The starting design was a helical minibinder of 82 residues, set against ComE operon protein 1 from Vibrio. What is described here as a structure or an effect on binding was computed, not measured.

Target sequence: MLRNLFIIFFVLSLSYHVSYAQSTDGSEVAIQTKVLAVDVNSASAEEMAAIFKGIGLKKAQAIVDYRNEHGVFKSVEDLTLVKGIGPSLLERNNVFIRLQ

Starting binder sequence: SSEEEIEKLIDEIDEHLQELRDLIFEIAASGGKDSPEVQEMYDAIKEILKQYIEFLKDSKNPELQSLRKYAKFLIRIIDVLQ

Backbone model:
């Protein structure tokens, strides 16, 4: 427990120094989104939780349960039909979402 | 009860994995992937994730096994970003 808290604090401290010393541009964000986008109609709850911001395992499982019960999502906006997923959360994750 | 203790553990691990997910993406957005400091940060996060994977390896609880898989996906994300 204490070793893990120390590691977290150390990583946060290093992240602050790296972020402050180096500006990023949009090319690194674009690379991340191309590699890390997930298909919400086939991805596991665990995969969606790992990729989506603000969506942990419980909300990701709710997405899986919804599509199993009601069929595949036909649009990105239909994700808001899942309890706990509002328009703001959807907009934040838009670059990670694929429908196929 | 033990049911409540297990559910609290599940919630705590889920929350911590979400914090680690956010940290991974913050590090990636900072740039400098070739910097030794960025690689040290990724390595430190992977060590925490490996500890969760080991801690959960023998659990029969399906939610705890899902958290184990979540931690494994986060390692895969770090491997892509490193």
């Amino acid at each position: 427990m204490l070793r893990n808290l120390f590691i977290i604090f150390f990583v946060l401290s290093l992240s602050y120094h790296v972020s402050y010393a180096q500006s990023t541009d949009g090319s690194e964000v674009a690379i991340q989104t191309k590699v890390l986008a997930v298909d919400v109609n086939s991805a596991s709850a665990e995969e969606m939780a790992a990729i989506f911001k603000g969506i942990g395992l419980k909300k990701a499982q709710a997405i899986v349960d919804y599509r199993n019960e009601h069929g595949v999502f036909k649009s990105v906006e239909d994700l808001t039909l899942v309890k706990g997923i509002g328009p703001s959360l959807l907009e934040r994750n838009n670059v990670f979402i694929r429908l196929q | 009860s033990s049911e409540e203790e297990i559910e609290k553990l599940i919630d705590e691990i889920d929350e911590h994995l979400q914090e680690l997910r956010d940290l991974i993406f913050e590090i990636a957005a900072s740039g400098g992937k070739d910097s030794p400091e960025v690689q040290e940060m990724y390595d430190a996060i992977k060590e925490i994730l490996k500890q969760y994977i080991e801690f959960l390896k023998d659990s029969k609880n399906p939610e705890l096994q899902s958290l184990r898989k979540y931690a494994k996906f986060l390692i895969r994300i770090i491997d892509v970003l490193q």

On binder helix 1, Glu7 and Asp11 formed salt bridges with target Lys58, and Asp22 with target Lys53. Binder Asp14 and Arg21 hydrogen-bonded to the target backbone, while Phe25 rested on target Leu36 and Phe96. Helix 3 ran across target Glu46, Ala49, Ala50 and Leu57 toward Val35 and Gln32. Helix 2 lay along the target's hydrophobic N-terminal segment.

## Design 1: R21Y

For the binder carrying R21Y, predicted association was strongly disfavored relative to the starting design. Binder Arg21, on helix 1, had lain against target Ala50, Phe52 and Lys53 and hydrogen-bonded to the Ile51 backbone. With tyrosine, no reliable pose emerged. Arginine's reach and hydrogen bonding probably outweighed the nearby positive charge of Lys53.

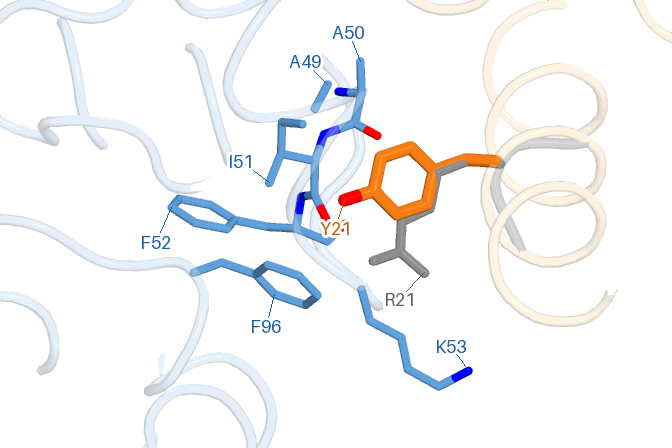
R21Y laid onto the earlier pose near target Ala50, Ile51, Phe52 and Lys53, with the old side chain gray, the new one orange and target residues blue. Each close-up shows one of several predicted models, with close polar atoms joined by dashes; the text goes by what most predictions agree on, which may be fewer bonds.

## Design 2: L67K

Predicted binding strength for the L67K variant was far lower than for the running best. Binder Leu67, on helix 3, had made a nonpolar contact with target Leu57; the lysine variant could not be placed with confidence. A positive charge plausibly suited neither that leucine nor the neighboring Lys58.

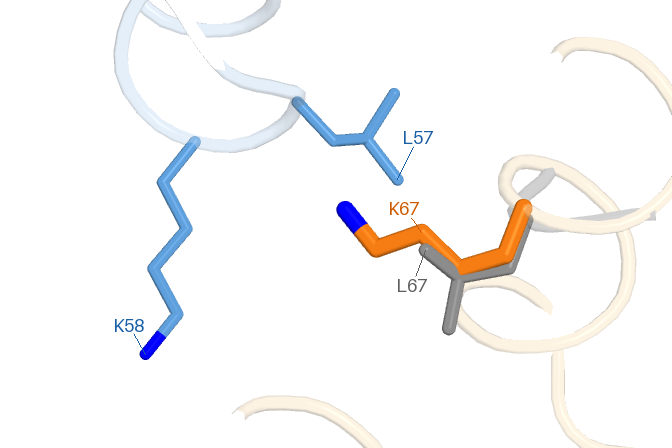
L67K laid onto the earlier pose beside target Leu57 and Lys58.

## Design 3: A28K and V80I

The computed effect of A28K with V80I was highly unfavorable for binding. Binder Ala28, on helix 1, had grazed target Glu28 and Gln32, and Val80, on helix 3, had touched target Val35. Both side chains grew and the pose became uncertain, but this design alone could not separate their effects.

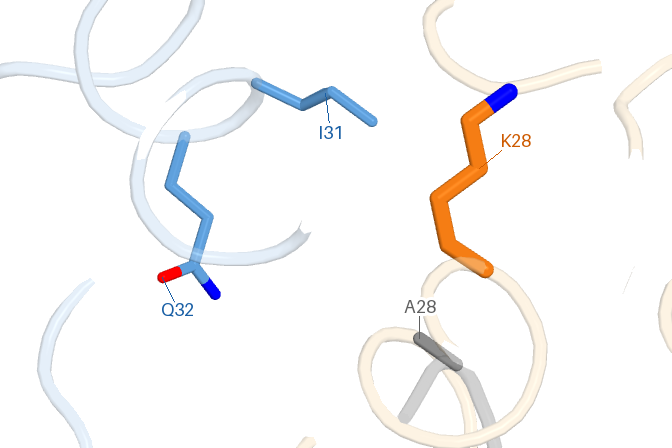
A28K beside target Ile31 and Gln32.

## Design 4: E40Y

When E40Y was modeled, it appeared to leave binding essentially unaffected. On binder helix 2, Glu40 had only brushed target Phe10 and Leu14, whereas tyrosine packed against Phe10. Elsewhere, target Lys53 lost both its salt bridge to binder Asp22 and its proximity to Arg21. The substitution was not kept.

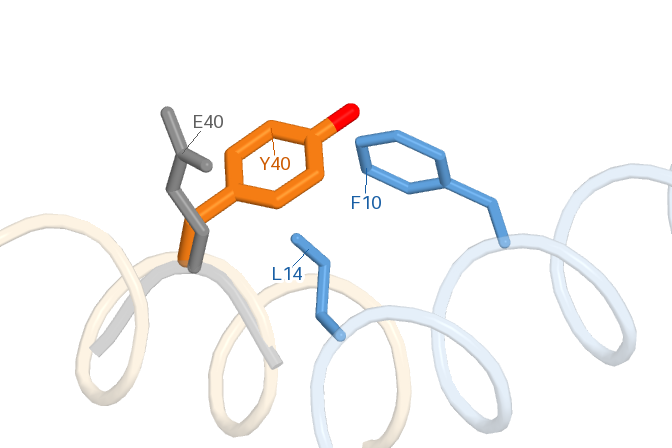
E40Y near target Phe10 and Leu14.

## Design 5: I10V and V80I

With I10V and V80I, predicted association was favored over the running best, and both were carried forward. Binder position 10, on helix 1, made no persistent target contact as either residue. Ile80 retained target Val35 and reached Leu36, while binder Asp14 lost contact with target Gly56. Fuller hydrophobic packing may have helped, although neither substitution was tested alone. The result also pointed to A28K as the likelier liability in design 3.

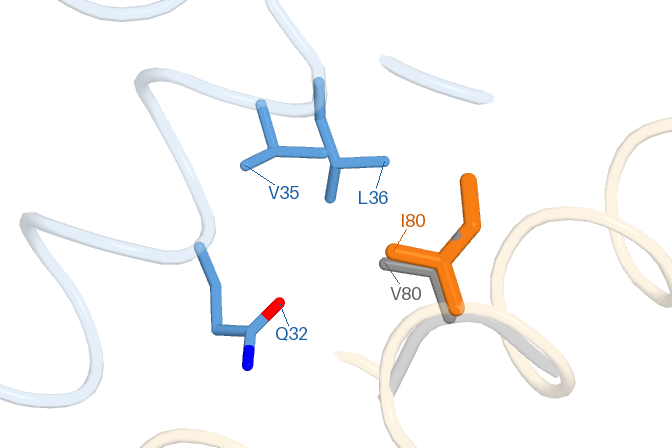
V80I beside target Gln32, Val35 and Leu36.

## Design 6: F73I

The F73I variant was predicted to bind more strongly and became the running best. On binder helix 3, isoleucine kept phenylalanine's contacts with target Glu46 and Glu47 and added Ala50. Meanwhile, binder Tyr70 lost target Glu46, Ile80 lost Leu36, and Arg21 lost a hydrogen bond to the Phe52 backbone. The branched side chain may have fitted better in this particular background, though the contacts were mixed.

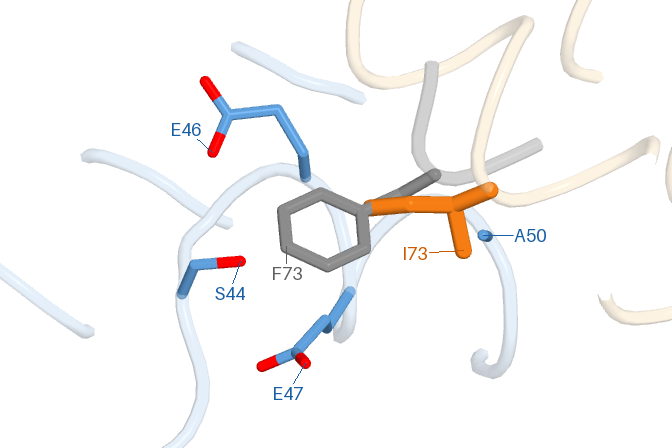
F73I among target Ser44, Glu46, Glu47 and Ala50.

## Design 7: Q18H and Y70F

Together, Q18H and Y70F had a strongly unfavorable computed effect. Binder His18, on helix 1, touched target Gly56 as glutamine had. Phe70, on helix 3, stayed on target Ala49 and Ala50 but lacked tyrosine's hydrogen bond to the Ala49 backbone. Binder Arg21 gained one to the target Ala50 backbone. These modest differences did not establish which substitution caused the drop.

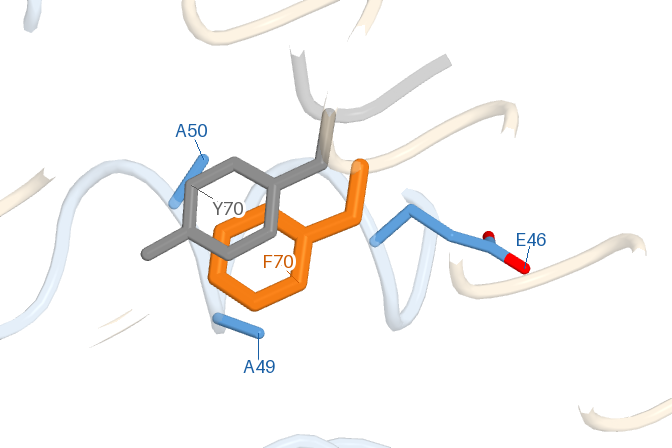
Y70F against target Glu46, Ala49 and Ala50.

## Design 8: S30Q

S30Q appeared to leave modeled binding unchanged and was not retained. Binder Ser30, on helix 1, had skimmed target Ser23 in the running best, and the longer glutamine met Tyr20. This contact outside the main site seemed to add little.

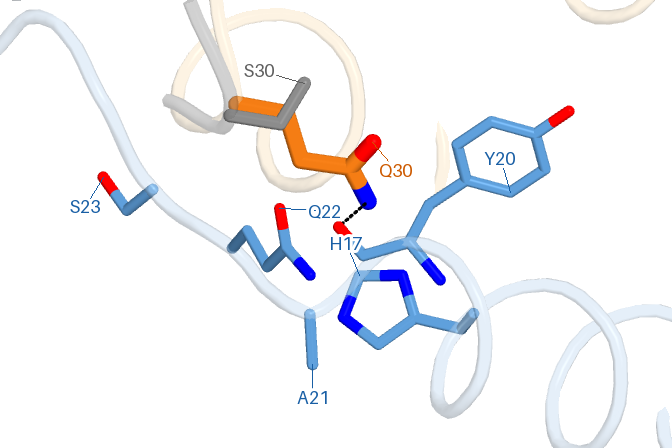
S30Q near target His17, Tyr20 and Ser23.

## Design 9: E26D

For the binder carrying E26D, predicted association was on par with the running best, which stood. On binder helix 1, Glu26 had no lasting target contact, and the shorter, equally charged aspartate only grazed target Val18. Binder Leu23, Ile48 and Ile80 picked up target Ser15, Ile8 and Leu36, respectively, without evident benefit.

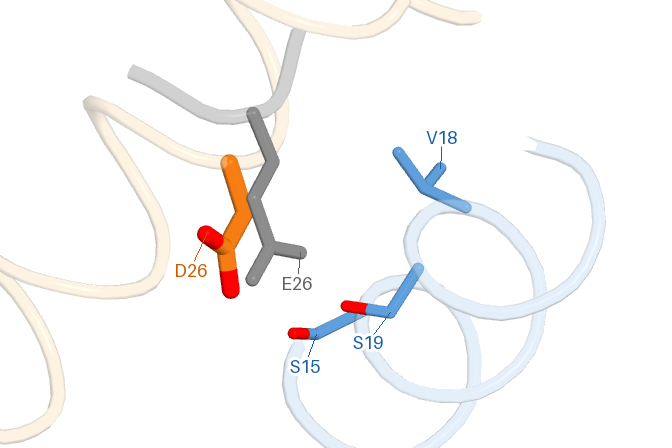
E26D near target Ser15, Val18 and Ser19.

## Design 10: K69R

Computed binding strength for the K69R variant was level with the running best, so lysine stayed. On binder helix 3, Arg69 still lay against target Glu46 and added a salt bridge to it. Binder Tyr70 gained packing with that glutamate as Ser66 lost it. The ion pair may have only repaid the cost of displacing water.

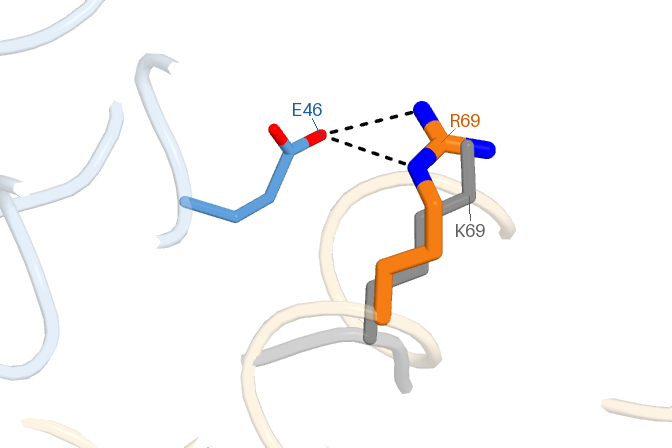
K69R beside target Glu46.

## Design 11: I27V

The predicted effect of I27V was neutral, and it was set aside. Neither isoleucine nor valine at this binder helix 1 position engaged the target consistently, so removing a methyl group presumably mattered little.

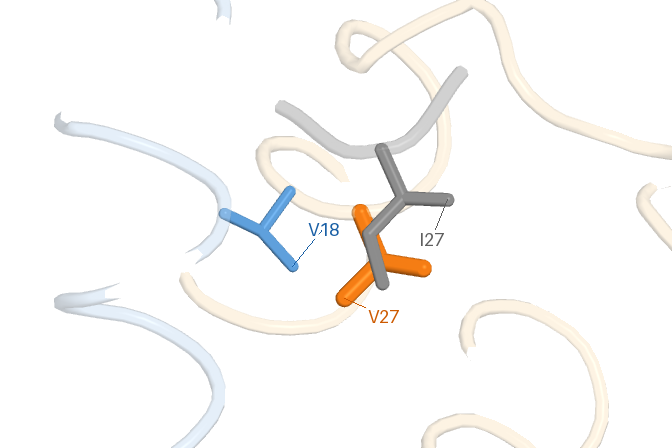
I27V with target Val18.

## Design 12: Y70I

Y70I appeared to enhance modeled binding and was carried forward. Binder Ile70 gave up the hydrogen bond to the target Ala49 backbone, but kept contact with Ala49 and Ala50 and added Glu46 and Leu57. The pose shifted, and binder Arg21 traded packing on target Ala50 for Phe52. A compact aliphatic side chain probably fitted this patch better than a ring. The hydrogen bond was thus dispensable here, making its loss an insufficient explanation for design 7.

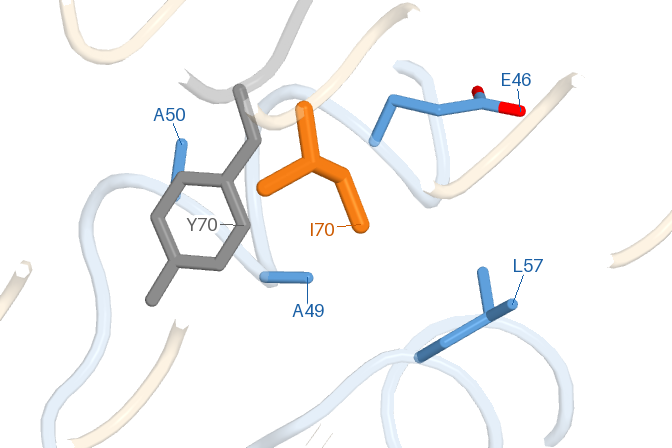
Y70I among target Glu46, Ala49, Ala50 and Leu57.

## Design 13: Q18F and S66Y

With Q18F and S66Y, predicted association was heavily disfavored relative to the running best. Binder Gln18 had rested on target Gly56, while Ser66, on helix 3, had hydrogen-bonded to target Glu46 and touched Leu57. The variant yielded no dependable pose. Either ring could have crowded the interface; notably, both designs that replaced Gln18 fared poorly, though each carried another substitution.

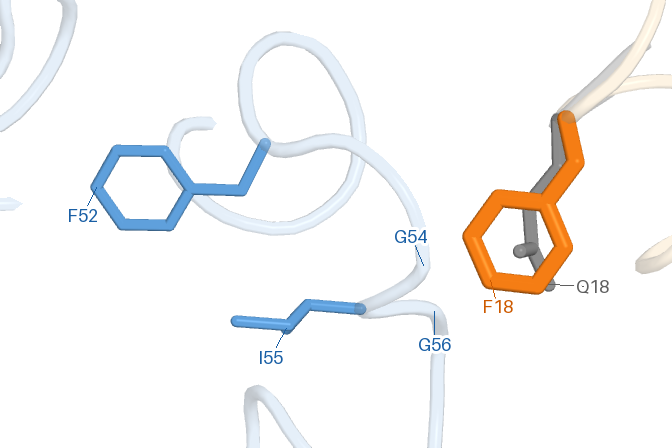
Q18F beside target Phe52, Gly54, Ile55 and Gly56.

## Design 14: I73F

Predicted binding strength for the I73F reversion was about level with the running best, and isoleucine remained. Binder Phe73 kept target Glu46 and Glu47 but lost Ala50. Isoleucine's earlier advantage may therefore have depended on having tyrosine at binder position 70.

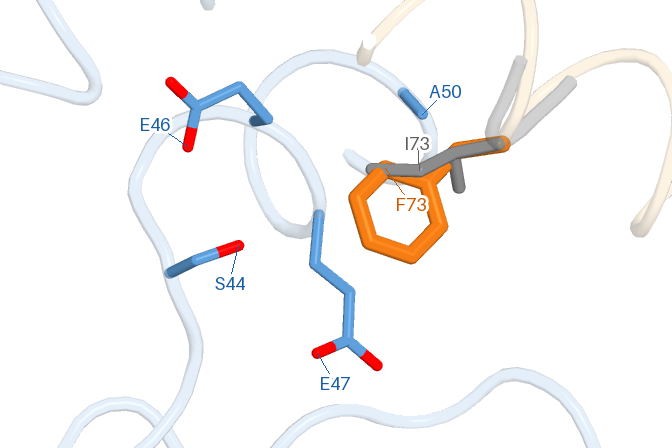
I73F among target Ser44, Glu46, Glu47 and Ala50.

## Design 15: M41K and E63K

The computed effect of M41K with E63K was neutral, and neither was adopted. Binder Met41, on helix 2, no longer had a stable target contact; lysine lay along target Leu14, Ser15 and Val18 and hydrogen-bonded to the Leu14 backbone. On binder helix 3, Glu63 had brushed target Leu57 and Lys58, and Lys63 brushed only Leu57. The pose moved, and the added N-terminal contacts brought no apparent net gain.

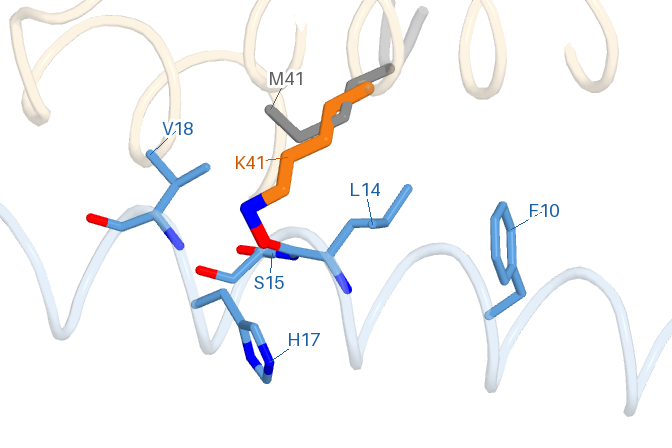
M41K near target Leu14, Ser15 and Val18.

## Design 16: L81V

L81V appeared to leave modeled binding much as it was and was not kept. At the end of binder helix 3, valine touched target Gln32 as leucine had, despite a shift in pose, suggesting tolerance for a smaller side chain.

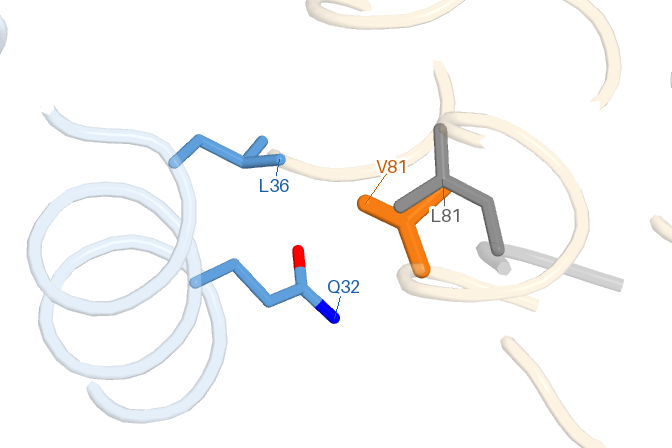
L81V near target Gln32 and Leu36.

## The final design and the target's preferences

Design 12, carrying I10V, Y70I, F73I and V80I, was the best overall. It was predicted to bind far better than the start, through a confidently modeled interface.

Final binder sequence: SSEEEIEKLVDEIDEHLQELRDLIFEIAASGGKDSPEVQEMYDAIKEILKQYIEFLKDSKNPELQSLRKIAKILIRIIDILQ

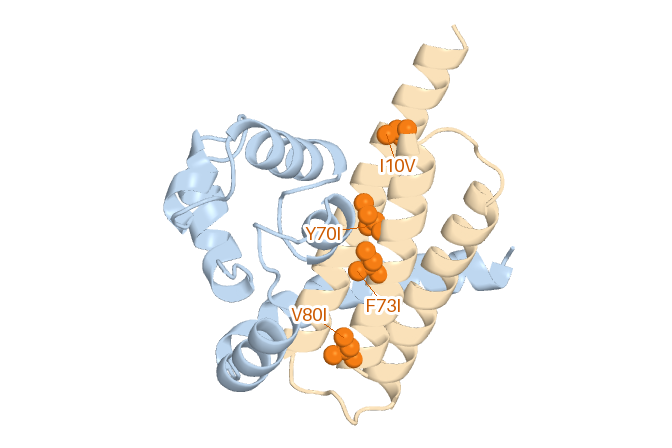
The whole final complex, with the target pale blue, the binder pale orange and side chains differing from the start as orange spheres.

The predictions favored a largely aliphatic binder helix 3: Leu67 on target Leu57, Ile70 spanning Ala49, Ala50 and Leu57, Leu74 on Ala50, and Ile77 and Ile80 on Leu36. Binder position 73 accepted isoleucine or phenylalanine once Ile70 was present, and Ser66 supplied a hydrogen bond to target Glu46.

On binder helix 1, they favored keeping Arg21 against the target's Ile51 backbone. Acidic residues at binder positions 7, 11 and 22 facing target Lys58 and Lys53, Asp14 at the Leu57 backbone, and Phe25 on Leu36 and Phe96 were all present in the final interface, but were never varied.

The predictions argued against tyrosine at binder position 21 and lysine at 67. Less certainly, since these came in pairs, they disfavored lysine at 28 and rings at 18 or 66. Extra contacts with the target's N-terminal segment offered no predicted gain.